Mutational analysis of a nanobody designed against a transposase

The target was a transposase, with the sequence: MAKYRVHEAGVARAHERIEARQYVLDSTWTEVQPGAERRNAYLERHSWQEYAQWHLGLCEGAGEETKGRYAFAYGDLRRVHRSALIACVYRASEWHHKSVELAAHDLLQHLDEVAGIGDHE

The starting nanobody, numbered sequentially along its chain, was: QVQLQESGGGLVQAGGSLRLSCAASGSTIDNYRMGWYRQAPGKEREFVAAILYLNYKRYRDSVKGRFTISRDNAKNTVYLQMNSLKPEDTAVYYCAAVPLLSLSTYRYWGQGTQVTVSS

This is the structural model for those sequences.
Amino acid sequence: MAKYRVHEAGVARAHERIEARQYVLDSTWTEVQPGAERRNAYLERHSWQEYAQWHLGLCEGAGEETKGRYAFAYGDLRRVHRSALIACVYRASEWHHKSVELAAHDLLQHLDEVAGIGDHE
Amino acid sequence: QVQLQESGGGLVQAGGSLRLSCAASGSTIDNYRMGWYRQAPGKEREFVAAILYLNYKRYRDSVKGRFTISRDNAKNTVYLQMNSLKPEDTAVYYCAAVPLLSLSTYRYWGQGTQVTVSS
């Protein structure tokens, strides 16, 4: 099982995107998740640092200029997806990546507060 | 379960500064999202600032650039540095804590500390 640690720069960028209202509330993550072709197209026009900052997790031992380094995508390379954050919470919980789970849950709460979803006291 | 106690409120002239403290006991603040809220008479409690997981800081737009949230884990204390205070900042300020991975949405509150800004 691959070991991950939380990607602090990616988490910070996700918070910034939420504050900028760059999110989608109503999507199905399995339908919108970028595949290899979209990820490759993004990297043709953007730096590895920009690509990395779309991910909440770093795969330990992988090279920094590889797609295998970055996991727990929280959006479609354009906007944050609420459904992606939910998926990140479940996947991180299932695989016992506590720090990533904490980050994803915190981002989901932040998004819901900004978007006015649910009962937040 | 965490217990919160605010201090540092008082009366200050417009343009002045105050530093609020929120001392936590019963648990370490490492396990919580920590925040400051305020409530003026006849108004609903409103968000002021929060320090989220991994130290991401959020602020209400009207206080950005004037207020700074911080924490000192060694003292188990969260601070709100309030500069360039305005009469509209007058309110009771509450410290709040939300467990990071709790199934409960319960928010722990302090008792509040009064801040009054005179013109």

All structures were computed, and every change in binding reflects how a structure prediction model rated the variant's interface, not a measurement.

The first design introduced L101I in the nanobody's CDR3, where the leucine lay against target residues K98, E101, L102 and H105. The mutation was predicted to be harmless but offered no gain, so the starting sequence remained the current lead. Isoleucine touched only L102, suggesting that the leucine's wider reach contributed little.

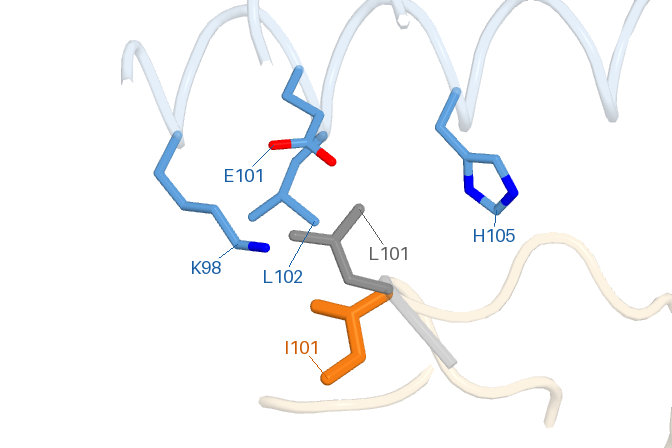
L101I, with the old side chain in gray, the new one in orange and target residues K98, E101, L102 and H105 in blue. Dashes in these pictures mark polar contacts in a single prediction; the text follows the consensus of the predictions, so the two can differ.

In CDR2, L52Q replaced a leucine that rested on the target's helical residues D106 and H110. It was predicted to boost binding and was carried forward. Glutamine met target H15 and hydrogen-bonded to D106, probably giving that carboxylate a more suitable neighbor than a hydrocarbon. Nearby, binder Y56 gained contact with target E16, while binder Y53 lost contact with S99.

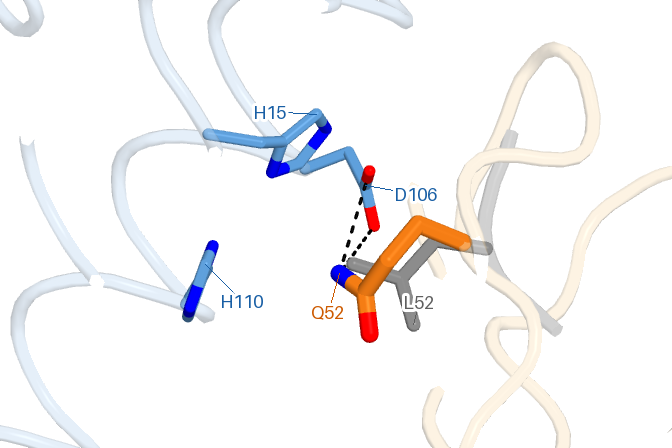
L52Q with target residues H15, D106 and H110.

L54F enlarged a CDR2 leucine that contacted target V6, E8 and V11. This design underperformed the current lead in silico. The ring kept V6 and E8 but lost V11, so a branched aliphatic side chain may have fitted this small patch better than a flat aromatic one.

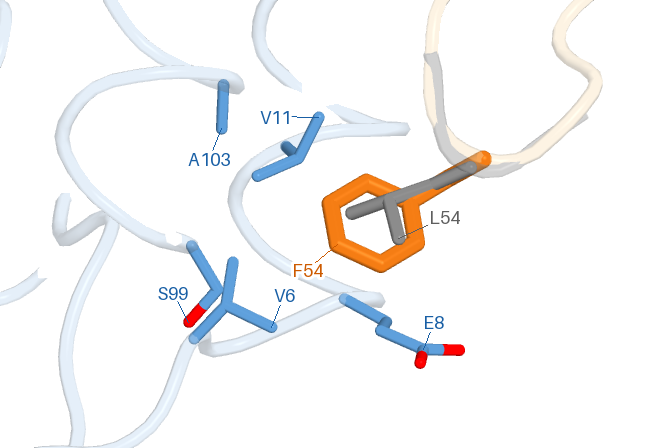
L54F with target residues V6, E8, V11, S99 and A103.

The next design combined L101G and T105R in CDR3. Binder L101 had touched target K98 and L102, while T105 had hydrogen-bonded to target H120 and the backbone of G118. The pair was expected to help binding, and this design became the current lead. The backbone of G101 formed a hydrogen bond with target H105, and R105 made a salt bridge with target D119, although binder L100 lost its contact with L102. Either greater loop flexibility or the added positive charge could have been responsible.

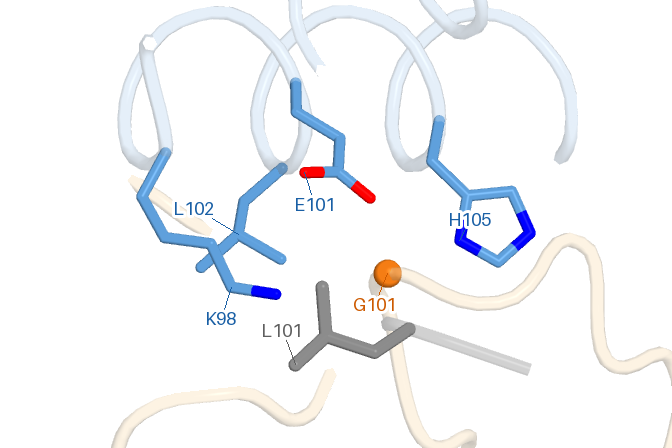
L101G with target residues K98, E101, L102 and H105.

Q52H exchanged the glutamine that contacted target H15 and hydrogen-bonded to D106. It was predicted to diminish binding sharply. The nanobody could not be placed reliably on the target, leaving no new contacts to interpret. A rigid imidazole may have been unable to reproduce the reach and bonding geometry of the amide.

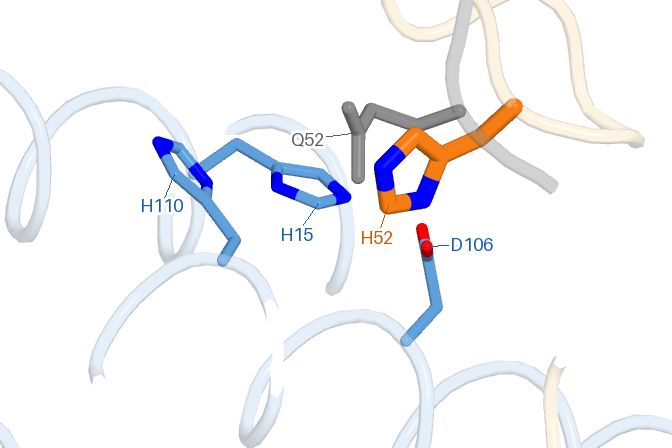
Q52H, overlaid on the earlier design's pose, with target residues H15, D106 and H110.

Q52S was then paired with L103V, altering both the glutamine at target H15 and D106 and a CDR3 leucine that leaned on target V89 and Y90. The combination underperformed in silico. Serine scarcely reached D106, and the nanobody shifted, with binder Y53 losing its hold on target A103 and D106, even as V103 added contacts with target I86 and L108. Shortening residue 52 was a plausible cause, but its effect could not be separated from that of L103V.

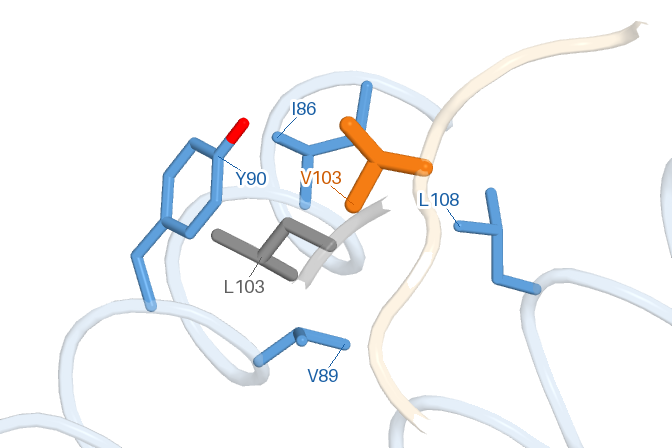
L103V, with the earlier binder overlaid on the new pose, beside target residues I86, V89, Y90 and L108.

Another design joined N31I in CDR1 to Y53V in CDR2. N31 had touched target L102, whereas Y53 had lain along target S99, L102, A103 and D106, with a backbone hydrogen bond to D106. Together the mutations were predicted to be very harmful. No dependable binding arrangement emerged. Valine could hardly cover the stretch of helix spanned by the tyrosine, though the loss of the asparagine may also have mattered.

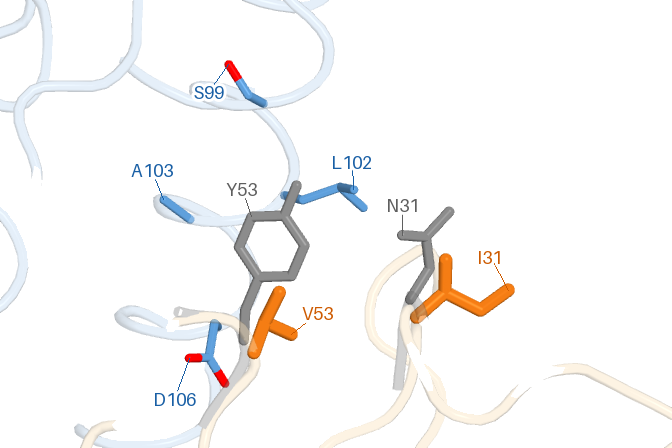
Y53V and N31I with target residues S99, L102, A103 and D106.

Q52K put a positive charge in place of the glutamine between target H15 and D106. It was expected to hurt binding badly. Although lysine might in principle pair with the aspartate, the model found no convincing placement for the nanobody. Opposite charge alone was apparently no substitute for the neutral amide.

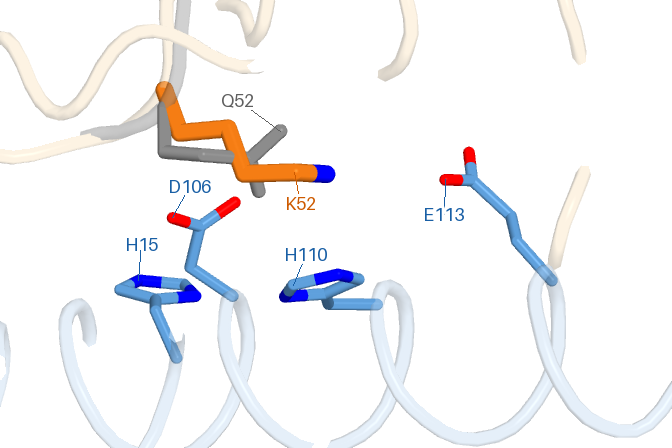
Q52K with target residues H15, D106, H110 and E113.

Y56S removed a CDR2 ring that covered A12, H15 and E16 on a helix near the target's N terminus. The design fell far short of the current lead in silico. In a shifted pose, serine hydrogen-bonded to target D106, while binder Q52 lost both its bond to that residue and its contact with H15. The tyrosine seemed to have braced CDR2 in a position that let its neighbors engage.

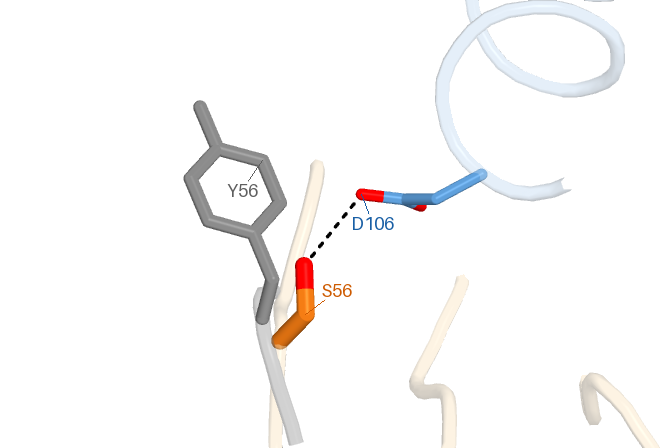
Y56S, with the earlier binder overlaid on the new pose, beside target residue D106.

In CDR1, R33L replaced an arginine that formed a salt bridge with target E113. A large loss of binding was predicted. Leucine settled against target H105 and D106, and the links from binder R58 to target H110 and from binder R105 to D119 lost their hydrogen bond and salt bridge, respectively. Nonpolar contact probably could not replace a positive charge on this acidic surface.

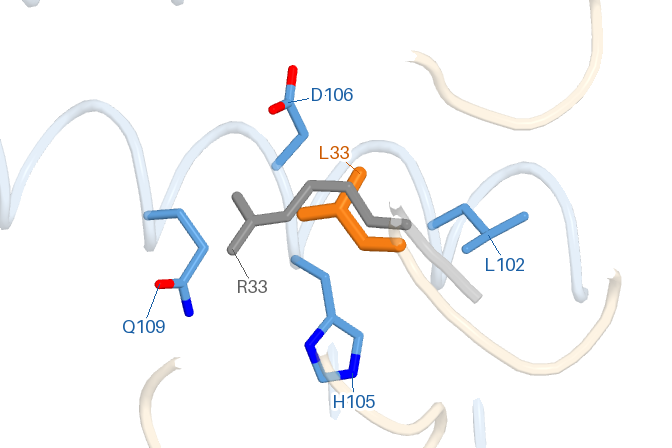
R33L, with the earlier binder overlaid on the new pose, beside target residues L102, H105, D106 and Q109.

R58K altered a CDR2 arginine that made salt bridges with target E19 and E113 and both touched and hydrogen-bonded to H110. The mutation was predicted to diminish binding greatly. Lysine retained only the E113 bridge, and binder R105 again lost its bridge to D119. The site appeared to need the broad guanidinium group, which can engage several partners at once, as well as the charge.

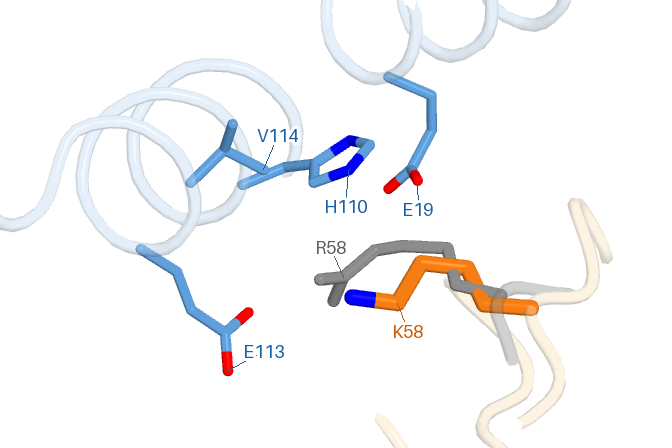
R58K with target residues E19, H110, E113 and V114.

R33Y and Y56T were introduced together, changing the arginine paired with target E113 and the tyrosine over target A12, H15 and E16. This design underperformed by a wide margin in silico. Y33 lay against target D106 and Q109, T56 only grazed D106, and the nanobody moved, breaking the hydrogen bond between binder Q52 and D106. Given the earlier single mutations at these positions, both the lost charge and the lost ring probably contributed.

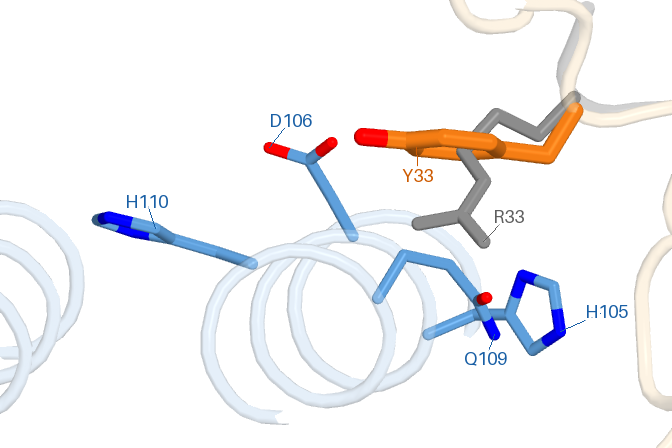
R33Y, with the earlier binder overlaid on the new pose, beside target residues H105, D106, Q109 and H110.

Y56W substituted tryptophan for the same tyrosine at target A12, H15 and E16. Predicted binding was essentially unchanged, and the current lead was retained. The indole preserved those contacts and extended to target E19 and H110, while binder R105 traded its D119 bridge for a hydrogen bond to the backbone of target I117. A large aromatic face seemed to be what mattered here, with no evident reward for extra area.

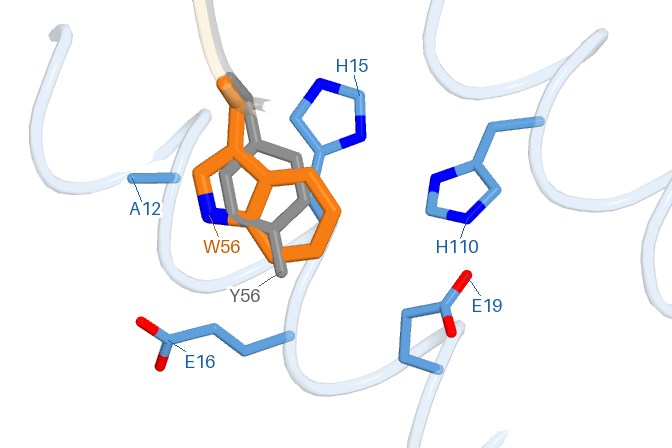
Y56W with target residues A12, H15, E16, E19 and H110.

In CDR3, L100N placed an amide where leucine had rested against target D106. It was predicted to be harmful. Asparagine made only glancing contact with target L102, and binder R105 lost its salt bridge with D119. Because Y56W had shed that bridge without a net penalty, reduced hydrophobic bulk was the likelier explanation.

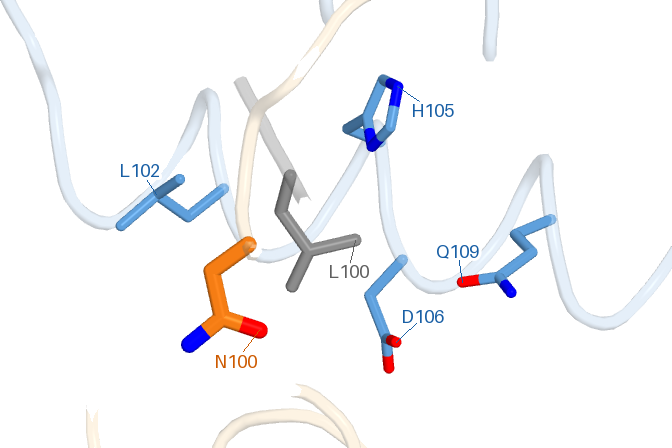
L100N with target residues L102, H105, D106 and Q109.

The following design carried L100H and G101L, replacing the leucine at target D106 and the glycine whose backbone bonded to target H105. These mutations were expected to hurt binding. H100 only brushed target L102, H105 and D106, and L101 touched L102 without keeping the backbone bond. The bridge to target D119 also disappeared. Greater polarity at position 100, reduced flexibility at 101, or both could have accounted for the result.

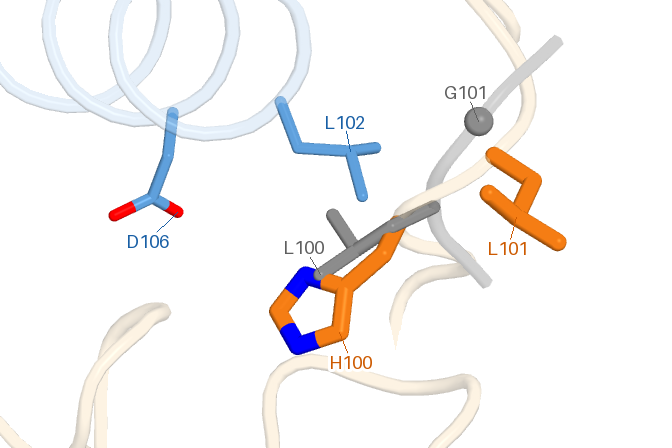
G101L and L100H, with the earlier binder overlaid on the new pose, beside target residues L102 and D106.

L100F changed only the leucine next to target D106. The design outperformed the current lead in silico and took its place. Phenylalanine made just light contact with target L102 and D106, while binder Y53 gained a hydrogen bond to target S99 and binder R105 gave up its D119 bridge. The ring's own contacts did not explain the gain, although its hydrophobic bulk may have helped to position the neighboring loops.

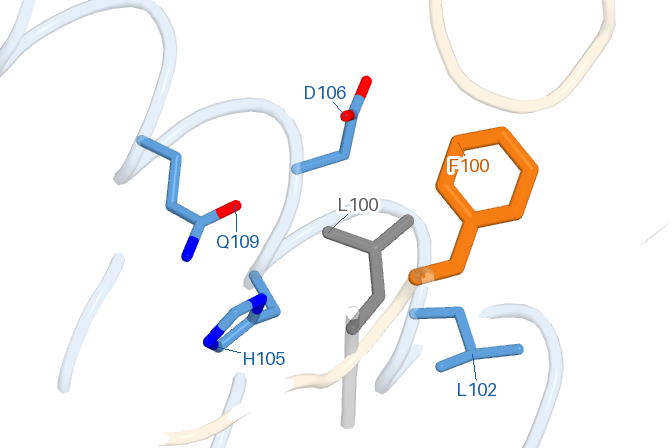
L100F with target residues L102, H105, D106 and Q109.

G101I added a branched side chain at the adjacent glycine, which by then only skimmed target L102 and H105. The mutation was predicted to diminish binding. Isoleucine contacted L102 and binder F100 sat more closely on target D106, but the hydrogen bond from binder Y53 to S99 was lost. Since isoleucine and leucine had earlier been interchangeable, the loop seemed to prefer glycine's small size or freedom to either of them.

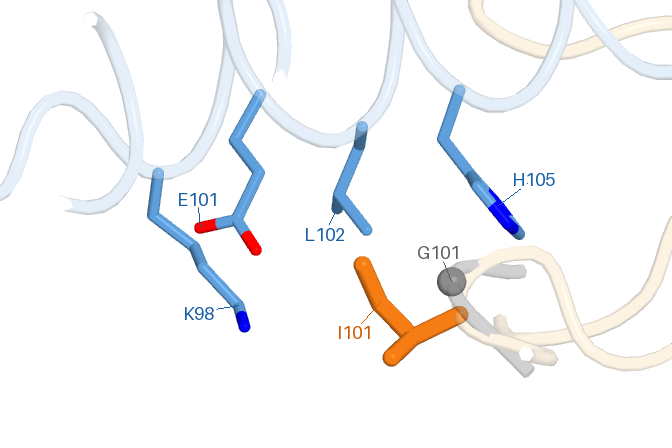
G101I with target residues K98, E101, L102 and H105.

Q52R introduced arginine for the glutamine that touched target H15 and hydrogen-bonded to D106. This design underperformed in silico. R52 formed salt bridges with target D106 and E113, bonded to the D106 backbone and contacted H110. However, binder R33 exchanged its D106 bridge and Q109 hydrogen bond for a bridge to E113, and framework residue Y37 lost its bond to E113. The new arginine probably competed for acidic partners that were already engaged.

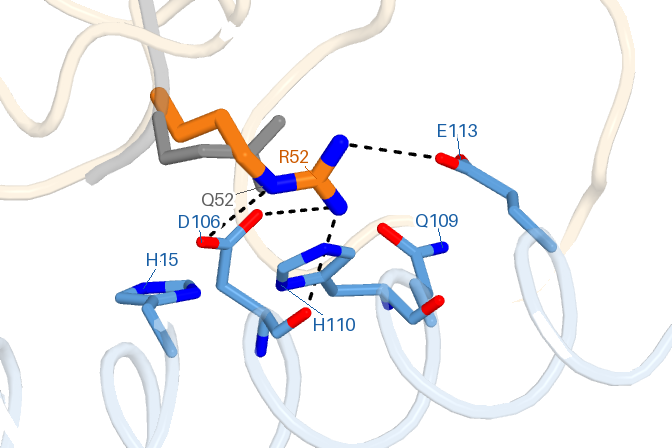
Q52R with target residues H15, D106, Q109, H110 and E113.

The best design overall carried L52Q, L100F, L101G and T105R. It far outperformed the starting nanobody in silico, and its interface was predicted with confidence.

Its sequence was: QVQLQESGGGLVQAGGSLRLSCAASGSTIDNYRMGWYRQAPGKEREFVAAIQYLNYKRYRDSVKGRFTISRDNAKNTVYLQMNSLKPEDTAVYYCAAVPFGSLSRYRYWGQGTQVTVSS

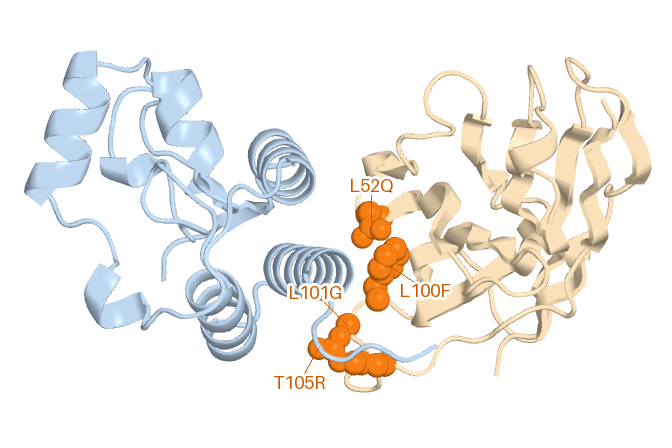
The whole final complex, with the target in pale blue, the binder in pale orange and the side chains that differ from the start as orange spheres.

Taken together, the predictions favored a binder whose CDR2 spanned the target helices bearing H15 and D106. They favored a neutral glutamine at binder position 52 to hydrogen-bond with D106, leucine over phenylalanine at 54 against target V6 and V11, and tyrosine or tryptophan at 56 over target A12, H15 and E16. Binder Y53, lying along the helix from S99 to D106, also appeared worth keeping, although it was never mutated alone. Arginines were preferred at binder positions 33 and 58, where they finally engaged target D106 and Q109, and H110 and E113, respectively.

In CDR3, the predictions favored a large hydrophobic residue at 100 followed by glycine at 101. Binder R105 ended up paired with target D112 but close to the like-charged R82, and its individual value remained untested. The changes they disfavored were replacing the arginines at 33 or 58, even with lysine at the latter, shrinking residue 56, placing polar side chains at 100 or bulky ones at 101, and putting histidine or a positive charge at 52. Additional contacts did not improve predicted binding when they came at the expense of the network around target D106.